Reading a designed interface: a minibinder against a polyketide cyclase

The target was a polyketide cyclase, and the sequence below may be only one domain of it. The binder was a 91-residue minibinder. All structures and all effects on binding described here were computed, and none were measured.

Target sequence: MEAAMWTYQHSIETAAAPEAIWRLWADVDGWGEWNAEIEKIDFRGPFAVGAGIAMTPPGEDPIELTVVELGEGEHFTDEARFGGLVLRTTHRLVPLGPGRTEVVYRMEISGEGADQVGPEIGPGITADWPDTMAALVAHAARG

Starting design: QNLLEVVELIFDSFLDEVKDDFSPDNYEEFKEQSIALLKEFKRELKEPLEDEDDEKAKRISRKRQARLFMKFFDQLENLYREFLKKEEEEQ

Predicted complex (target, then binder):
């Protein structure tokens, strides 16, 4: 695995049950119910390393993701490739104590030209994370 | 540094790196089609922008630009793979 040339991390604390958050992540076909950046999902399960996910943003072409790491109930990483660039997004649950969980999203951009392109595209790709992650935990709290 | 300048640098470097993967005729055809993809990316990137100081509008524009770049490079990789297959079939 190449060292990342651009990284970004956003985290939030929630009282939502970590199991509820994990269920939302594992229900890939349902991601559009809380993530406004997703118009359509084509999921070729099961939710495990090697799974293919075609995620279509509103009005755009599908993005092909592959699950490359997964620890049940704790974290998973998906990967997208564009030319020689590799974009990995890790989603993690960190226990902070009774009734307290930290949800962490981390992006790592690596590969050909990442040192130049990462700073130019990374902020745009992750710009929605505060809103998307707030929607995730709000949705998990309802269920 | 702006996204277009970075993309042009990487595009030129990519063409140099892959030149020897093809016969001269196939390379020139690949190059011509790759340049057409770059032109379309430039056209879409230059579409009129809202002249607003709204941070939300700026965030949406930056996200759109990043997705345009990802679309361009995905198209370029697909084209490259098509020409590699063509080159192998001709040998």
């Amino acid at each position: 695995m190449e060292a990342a040339m651009w990284t970004y991390q956003h985290s939030i604390e929630t009282a939502a049950a970590p199991e509820a958050i994990w269920r939302l992540w594992a229900d890939v076909d349902g991601w559009g119910e809380w993530n406004a950046e997703i118009e359509k999902i084509d999921f070729r399960g099961p939710f495990a390393v090697g799974a293919g996910i075609a995620m279509t943003p509103p009005g755009e072409d599908p993005i092909e993701l592959t699950v490359v790491e997964l620890g049940e109930g704790e974290h998973f990483t998906d990967e997208a490739r564009f030319g020689g660039l590799v974009l990995r997004t890790t989603h993690r649950l960190v226990p902070l104590g009774p009734g307290r969980t930290e949800v962490v999203y981390r992006m790592e951009i690596s590969g050909e030209g990442a040192d130049q392109v990462g700073p130019e595209i990374g902020p745009g790709i992750t710009a929605d994370w505060p809103d998307t992650m707030a929607a995730l935990v709000a949705h998990a709290a309802r269920g | 540094q702006n996204l277009l300048e970075v993309v042009e640098l990487i595009f030129d470097s990519f063409l140099d790196e892959v030149k020897d993967d093809f016969s001269p005729d196939n390379y020139e055809e690949f190059k011509e089609q790759s340049i057409a993809l770059l032109k379309e990316f430039k056209r879409e990137l230059k579409e009129p922008l809202e002249d607003e100081d709204d941070e939300k509008a700026k965030r949406i524009s930056r996200k759109r630009q990043a997705r345009l770049f990802m679309k361009f490079f995905d198209q370029l990789e697909n084209l490259y793979r098509e020409f590699l297959k063509k080159e192998e079939e001709e040998q």

The starting design met the target mainly through its helices 1 and 3. In the middle of helix 3, the binder's Ala66, Phe69, Met70 and Phe73 lay against a largely greasy surface formed by the target's Phe82, Leu85, Val117, Ile121 and Ile125. Binder Val6, on helix 1, rested on target Gln116 and Val117. Charges surrounded this core: binder Lys63 and Arg67 formed salt bridges with acidic target residues, among them Glu37, Glu60 and Asp128, while binder Glu17 sat close to target Glu112, which has the same charge. Binder Glu77 hydrogen-bonded to the backbone of target Gly83. This was the first reference; a design replaced it only when its predicted binding was stronger.

The first design carried Leu9Phe, Met70Gln and Glu77Pro, and was expected to reduce affinity, so the reference stayed. Leu9 had only grazed target Gln116, Met70 had sat against Phe82 and Ile125, and Glu77 had held Gly83. The model gave no reliable placement for the new side chains. One likely factor is that glutamine put a polar group where greasy Met70 had been.

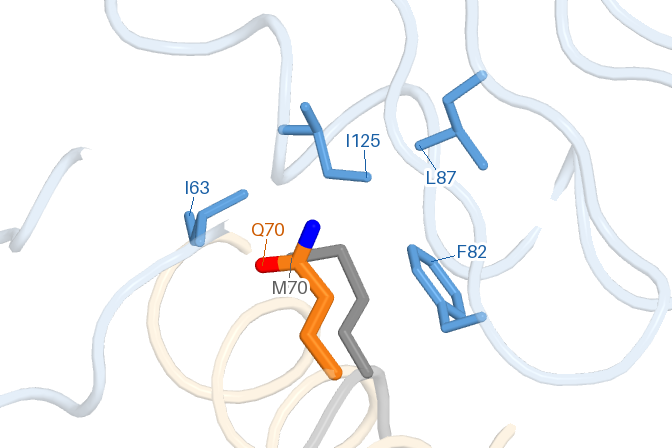
Met70Gln near target Ile63, Phe82, Leu87 and Ile125, with the old side chain in gray, the new one in orange and the target's residues in blue. Only one of the repeated predictions is pictured each time, with dashes for its possible hydrogen bonds; a bond that most other predictions lack is treated as absent in the text.

Next came Lys63Val with Lys71Phe, both on helix 3. Predicted binding was weaker, and the reference was kept. Lys63 had bridged to target Glu37 and Asp128, and Lys71 had lightly touched Asp61. The new contacts could not be modelled with confidence, but both mutations removed a positive charge near acidic residues, which probably hurt.

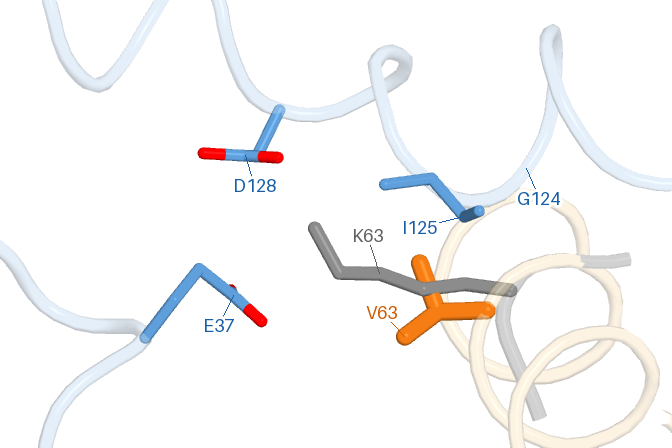
Lys63Val near target Glu37, Gly124, Ile125 and Asp128.

Gln1Lys, in the loop before helix 1, was paired with Met70Gln. This design too was expected to reduce affinity, and it was not carried forward. Gln1 had just brushed target Glu120, where a lysine's charge might have seemed welcome. The pose was again uncertain; the polar glutamine at position 70, facing Phe82 and Ile125, may have cost more than the lysine offered.

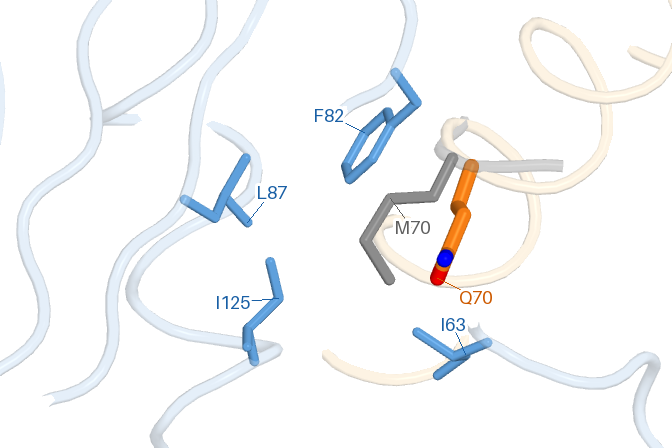
Met70Gln near target Ile63, Phe82, Leu87 and Ile125.

The following design combined Leu9Ile, Arg59Lys, Lys71Leu and Asp74Pro. Predicted binding was weaker, leaving the reference unchanged. Before the change, Arg59 had rested on target Ala127, Asp74 had lain against Phe82, and Leu9 and Lys71 had made only slight contact. No dependable new contacts were available. Lys71Leu gave up a positive charge near target Asp61, a plausible part of the loss.

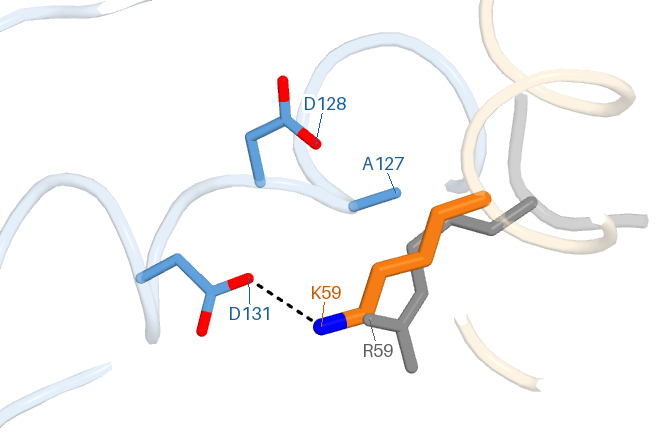
Arg59Lys near target Ala127, Asp128 and Asp131.

Ala66His and Phe73Ile then altered two core positions of helix 3. The pair was expected to reduce affinity, and the reference held. Ala66 had fitted against target Ile121 and Ile125, and Phe73 against Phe82. The modelled placement was too uncertain to show what replaced them, though histidine is much bulkier than alanine and may have crowded the site.

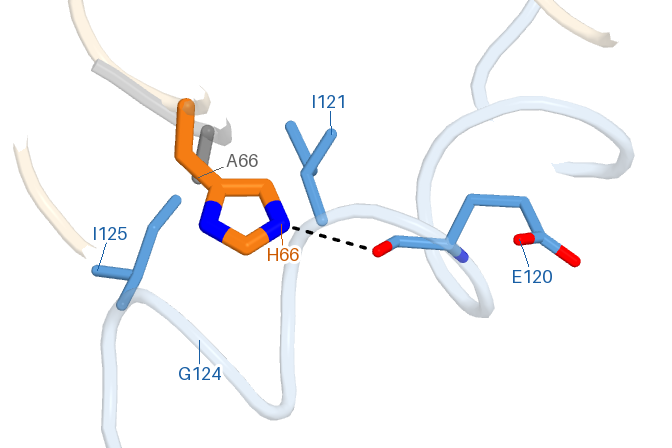
Ala66His near target Glu120, Ile121, Gly124 and Ile125.

Arg62Lys and Lys71Arg exchanged one positively charged residue for another at two places on helix 3. Predicted binding was stronger, and this design became the reference. Yet position 62 still only skimmed target Gly124, position 71 still only skimmed Asp61, and Lys63 no longer rested on Glu37. The contacts do not explain the gain.

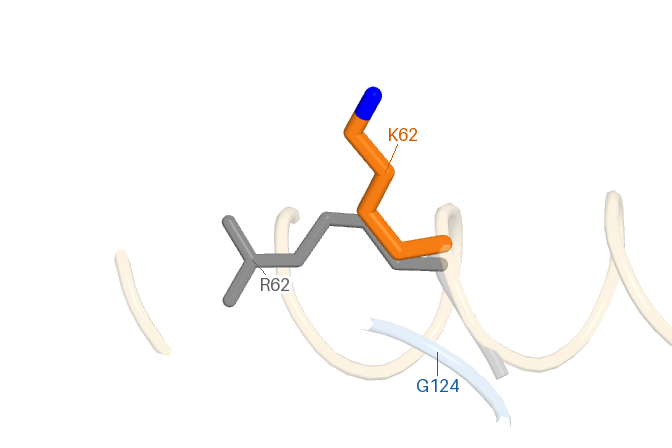
Arg62Lys near target Gly124.

On that new reference, Leu3Val, Phe69Lys, Met70Phe and Arg71His were tried together. Predicted binding was far weaker, and the design was dropped. Leu3 had rested on target Glu120, and Phe69 had been surrounded by Leu85, Val117 and Ile121. The new pose was unreliable, but a charged lysine in place of Phe69 would probably sit poorly among those greasy residues.

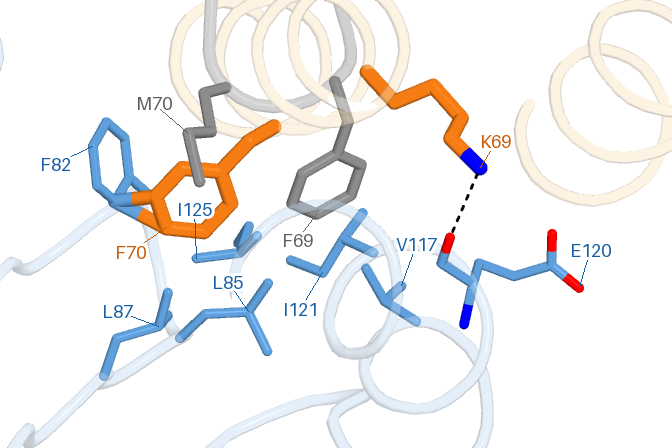
Met70Phe and Phe69Lys near target Phe82, Leu85, Leu87, Val117, Glu120, Ile121 and Ile125.

Arg59Met, Ala66Thr, Met70Ala and Phe73Leu made up the next design, which was expected to reduce affinity; the reference remained. Here the pose was clear. Met59 settled on target Ala127, Thr66 touched both Ile121 and Ile125, and Leu73 moved from Gly83 to Phe82. Ala70 kept Phe82 but lost Ile125, perhaps because alanine is too small to reach both.

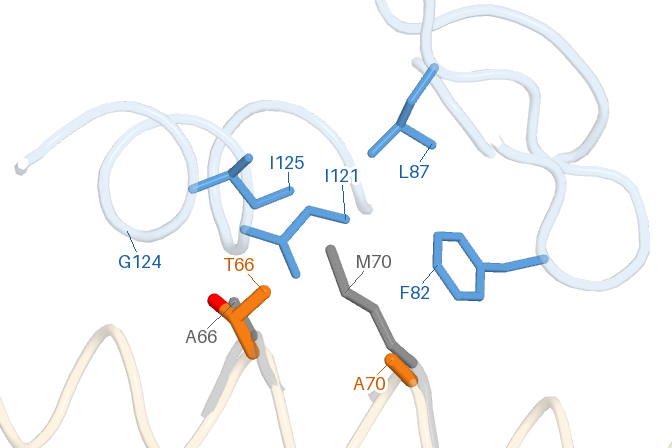
Ala66Thr and Met70Ala near target Phe82, Leu87, Ile121, Gly124 and Ile125.

Gln1Glu, Leu9Phe, Arg59Phe and Ala66Arg followed. Predicted binding was much weaker, so nothing was carried forward. In the reference, the backbone of Gln1 hydrogen-bonded to target Glu120, and Ala66 lay on Ile121. No trustworthy pose emerged. Arginine is far larger than alanine and charged, so it was probably a poor match for the space beside Ile121.

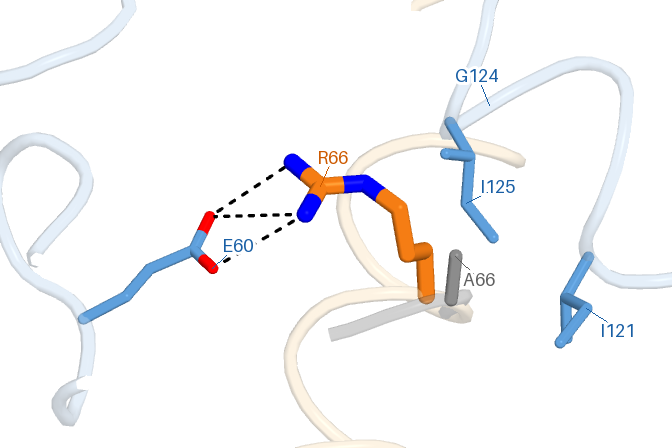
Ala66Arg near target Glu60, Ile121, Gly124 and Ile125.

Leu3Val and Glu77Gln touched opposite ends of the interface. Together they were expected to reduce affinity, and the reference stayed. Val3 lost the contact with target Glu120, possibly because valine is smaller than leucine. Gln77 grazed Glu112 instead of Gly83. Elsewhere, Val6 exchanged Gln116 and Val117 for Glu120, Phe69 lost Leu85, Lys63 gained Ile125 and Met70 gained Leu87.

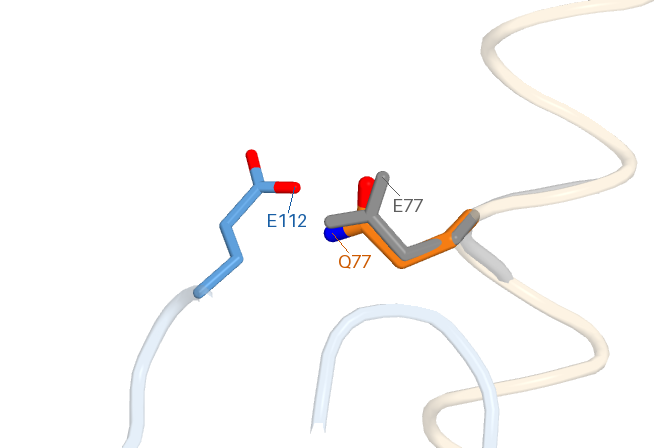
Glu77Gln near target Glu112, with the old binder laid onto the new pose.

A design with Gln1Glu, Lys62Gln, Phe69Tyr and Phe73Tyr came next. Predicted binding was weaker, and the reference was retained. Glu1 lost the backbone hydrogen bond to target Glu120, Gln62 still made only light contact, and Tyr73 touched Phe82 as well as Gly83. Tyr69 kept Val117 and Ile121 but lost Leu85; its added polar hydroxyl may suit that greasy spot less well.

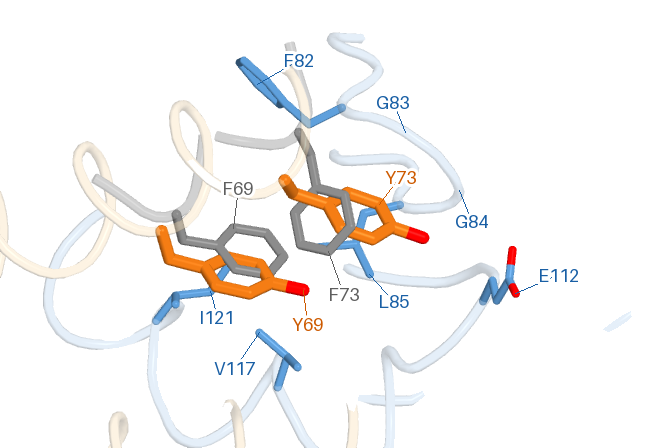
Phe69Tyr and Phe73Tyr near target Phe82, Gly83, Gly84, Leu85, Glu112, Val117 and Ile121.

Arg59Gln was then joined with Ala66His. The combination was expected to reduce affinity sharply, and it was set aside. Arg59 had barely met target Ala127, while Ala66 had sat on Ile121. The new positions could not be trusted, but the bulk of histidine where alanine had fitted again offers a reasonable, unproven explanation.

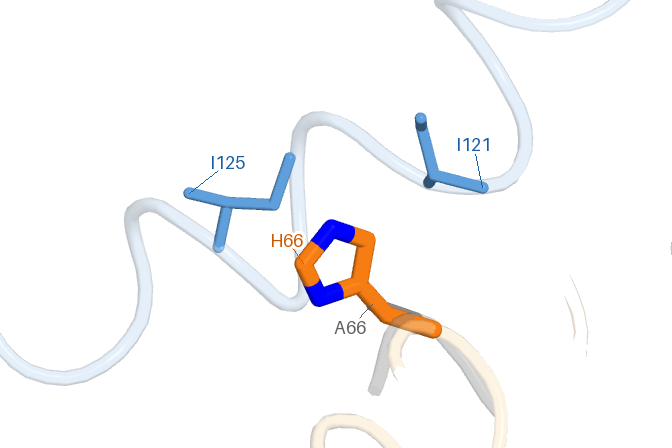
Ala66His near target Ile121 and Ile125.

Val6Leu on helix 1 and Arg59Lys on helix 3 formed the next design. Predicted binding was stronger, and it became the reference. Leu6 kept the contacts of Val6 with target Gln116 and Val117. Lys59 rested on Ala127 and gained a salt bridge with Asp128, an attraction of opposite charges that may have helped. Arg59Lys had earlier been part of a weaker combination, so its company mattered.

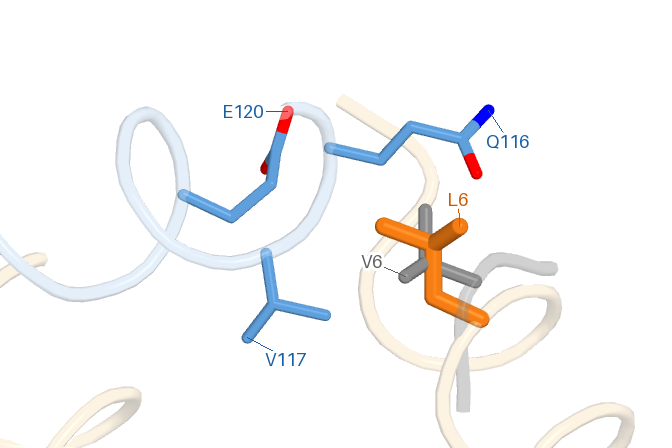
Val6Leu near target Gln116, Val117 and Glu120.

Glu17Arg, Asp74Thr and Glu77Gln were added to that reference. The design was expected to enhance affinity and was carried forward. Arg17 turned a clash of like charges with target Glu112 into a salt bridge, the likeliest contributor. Thr74 made light contact with Asp61, Pro62 and Phe82, and position 77 had no steady contact before or after. Arg71, unchanged here, gained a salt bridge with Glu60.

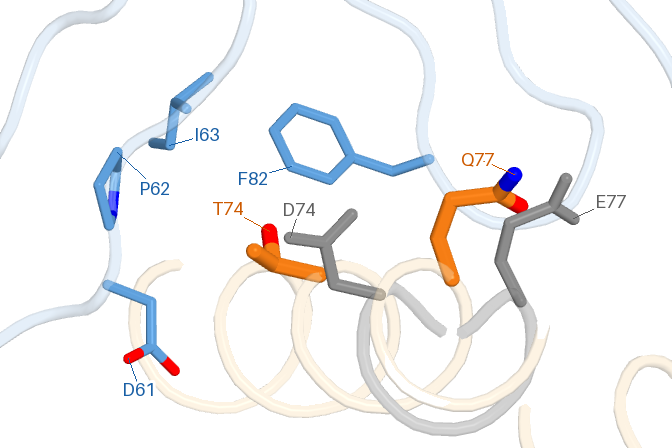
Asp74Thr and Glu77Gln near target Asp61, Pro62, Ile63 and Phe82.

Leu6Phe, Ser13Leu and Lys62Arg left predicted binding about the same, so the reference was not replaced. Phe6 kept target Val117 and reached Leu85, Glu112 and Gly113, but gave up Gln116. Positions 13 and 62 still made only faint contact, and the side chain of Gln65 gained a hydrogen bond to the backbone of Glu120. Why these extra contacts brought no predicted benefit is not clear from the model.

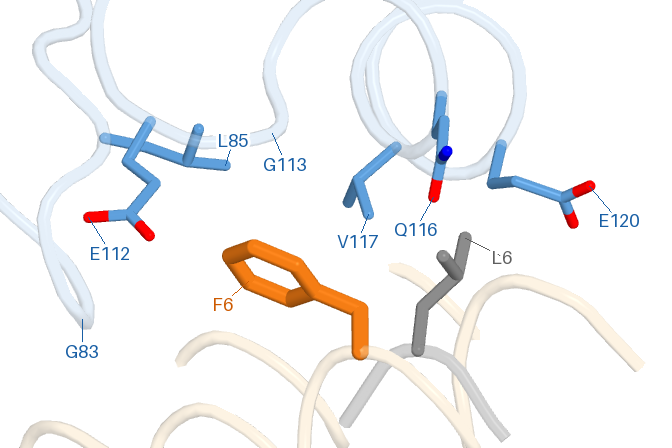
Leu6Phe near target Gly83, Leu85, Glu112, Gly113, Gln116, Val117 and Glu120.

Ile60Glu, Arg67Lys, Met70Ile and Gln75Arg all fell on helix 3. Predicted binding was stronger, and the design became the reference. Binder residue 60 had no steady contact either way. Lys67 stayed against target Glu60 but lost the salt bridge, while Ile70 kept Phe82 and Ile125 and added Ile63. Arg75 formed a salt bridge with Asp61, where Gln75 had only brushed it; that new charge pairing may have contributed.

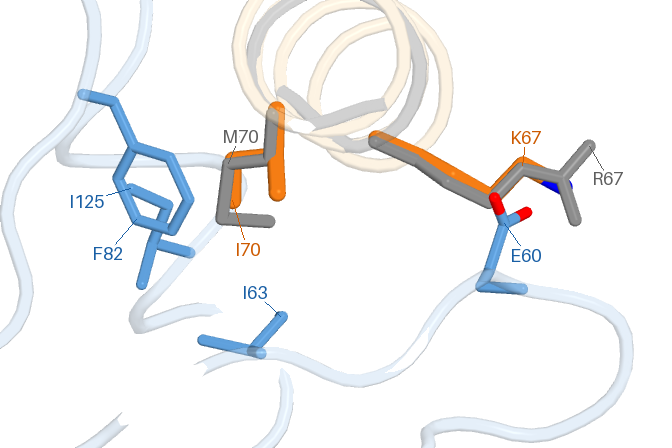
Met70Ile and Arg67Lys near target Glu60, Ile63, Phe82 and Ile125.

Leu6Thr, Ala66Thr, Lys67Asn and Thr74Met were tried next. Predicted binding was far weaker, and the reference stood. Thr6 hydrogen-bonded to target Gln116 and kept Val117, Thr66 hydrogen-bonded to the backbone of Ile121, and Met74 and Phe69 both came to rest on Phe82. Against these gains, Asn67 merely grazed Glu60, and the loss of lysine's positive charge there may have mattered.

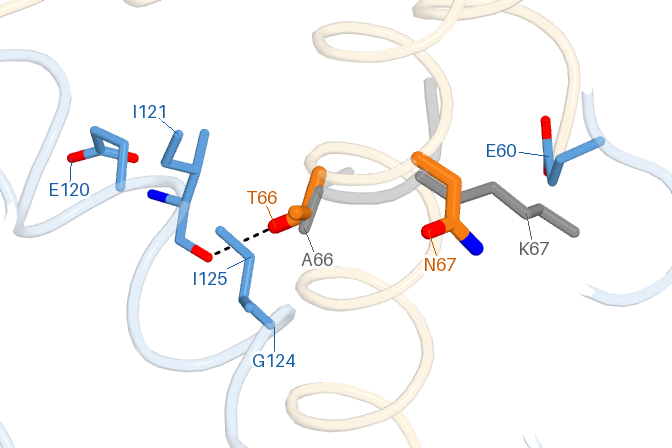
Ala66Thr and Lys67Asn near target Glu60, Glu120, Ile121, Gly124 and Ile125.

Lys62Asn, Lys63Arg, Gln65Pro and Ile70Trp were combined in another design. It was expected to reduce affinity greatly, and the reference was kept. Arg63 bridged to target Glu37 instead of Asp128, Ser13 gained a hydrogen bond to Glu112, and Lys59 lost Ala127. Positions 62 and 65 lost their light contacts. Trp70 kept Ile63 and Ile125 but exchanged Phe82 for Leu87, perhaps because it is much larger than isoleucine.

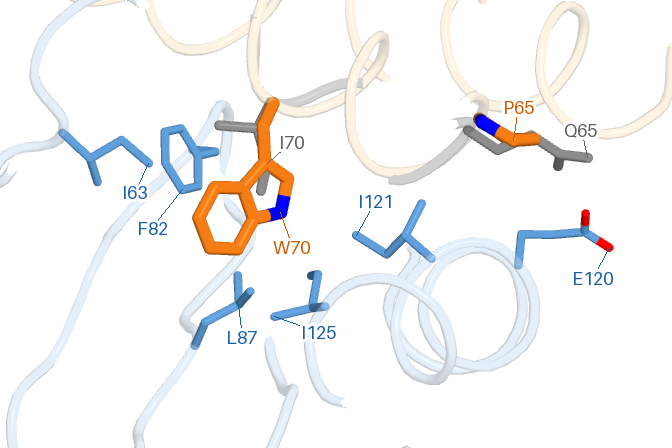
Ile70Trp and Gln65Pro near target Ile63, Phe82, Leu87, Glu120, Ile121 and Ile125.

The best design overall was therefore the one that introduced Ile60Glu, Arg67Lys, Met70Ile and Gln75Arg on top of the earlier accepted mutations. Its predicted binding was far stronger than that of the starting design, and its interface was modelled with confidence.

Final design: QNLLELVELIFDSFLDRVKDDFSPDNYEEFKEQSIALLKEFKRELKEPLEDEDDEKAKKESKKRQAKLFIRFFTRLQNLYREFLKKEEEEQ

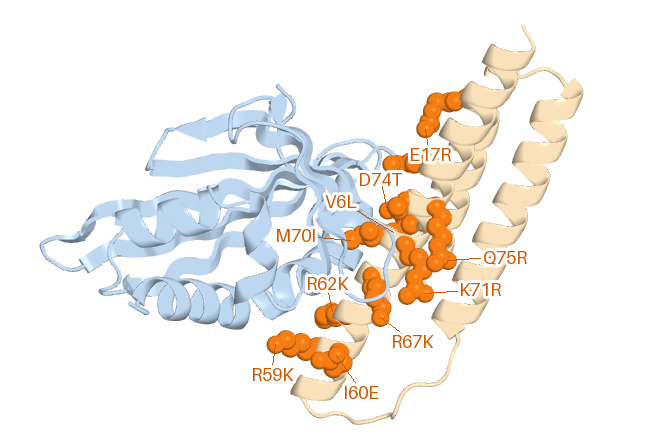
The whole final complex, with the target in pale blue, the binder in pale orange and the side chains that differ from the start as orange spheres.

What does this target want from a binder? The predictions favor a greasy core on helix 3, with Phe69 against target Leu85, Val117 and Ile121, Phe73 against Phe82 and Gly83, and a mid-sized aliphatic residue, methionine or isoleucine, at position 70. Glutamine, alanine, phenylalanine and tryptophan at 70 appeared only in weaker designs. Position 66 seems to need small alanine, since histidine, threonine and arginine all came with losses. On helix 1, leucine at position 6 suited Gln116 and Val117; phenylalanine there came out level, and threonine was part of a much weaker design.

Around that core, the predictions favor positive charge facing the target's acids: Arg17 toward Glu112, Lys59 and Lys63 toward Asp128, Lys67 and Arg71 toward Glu60, and Arg75 toward Asp61. What to avoid follows: acidic side chains near those acids, polar or charged groups in the greasy core, and bulk at position 66. Proline within helix 3, which generally disturbs a helix, also occurred only in weaker designs. Every design changed several residues at once, so these are patterns to test one mutation at a time, not proven effects of single residues.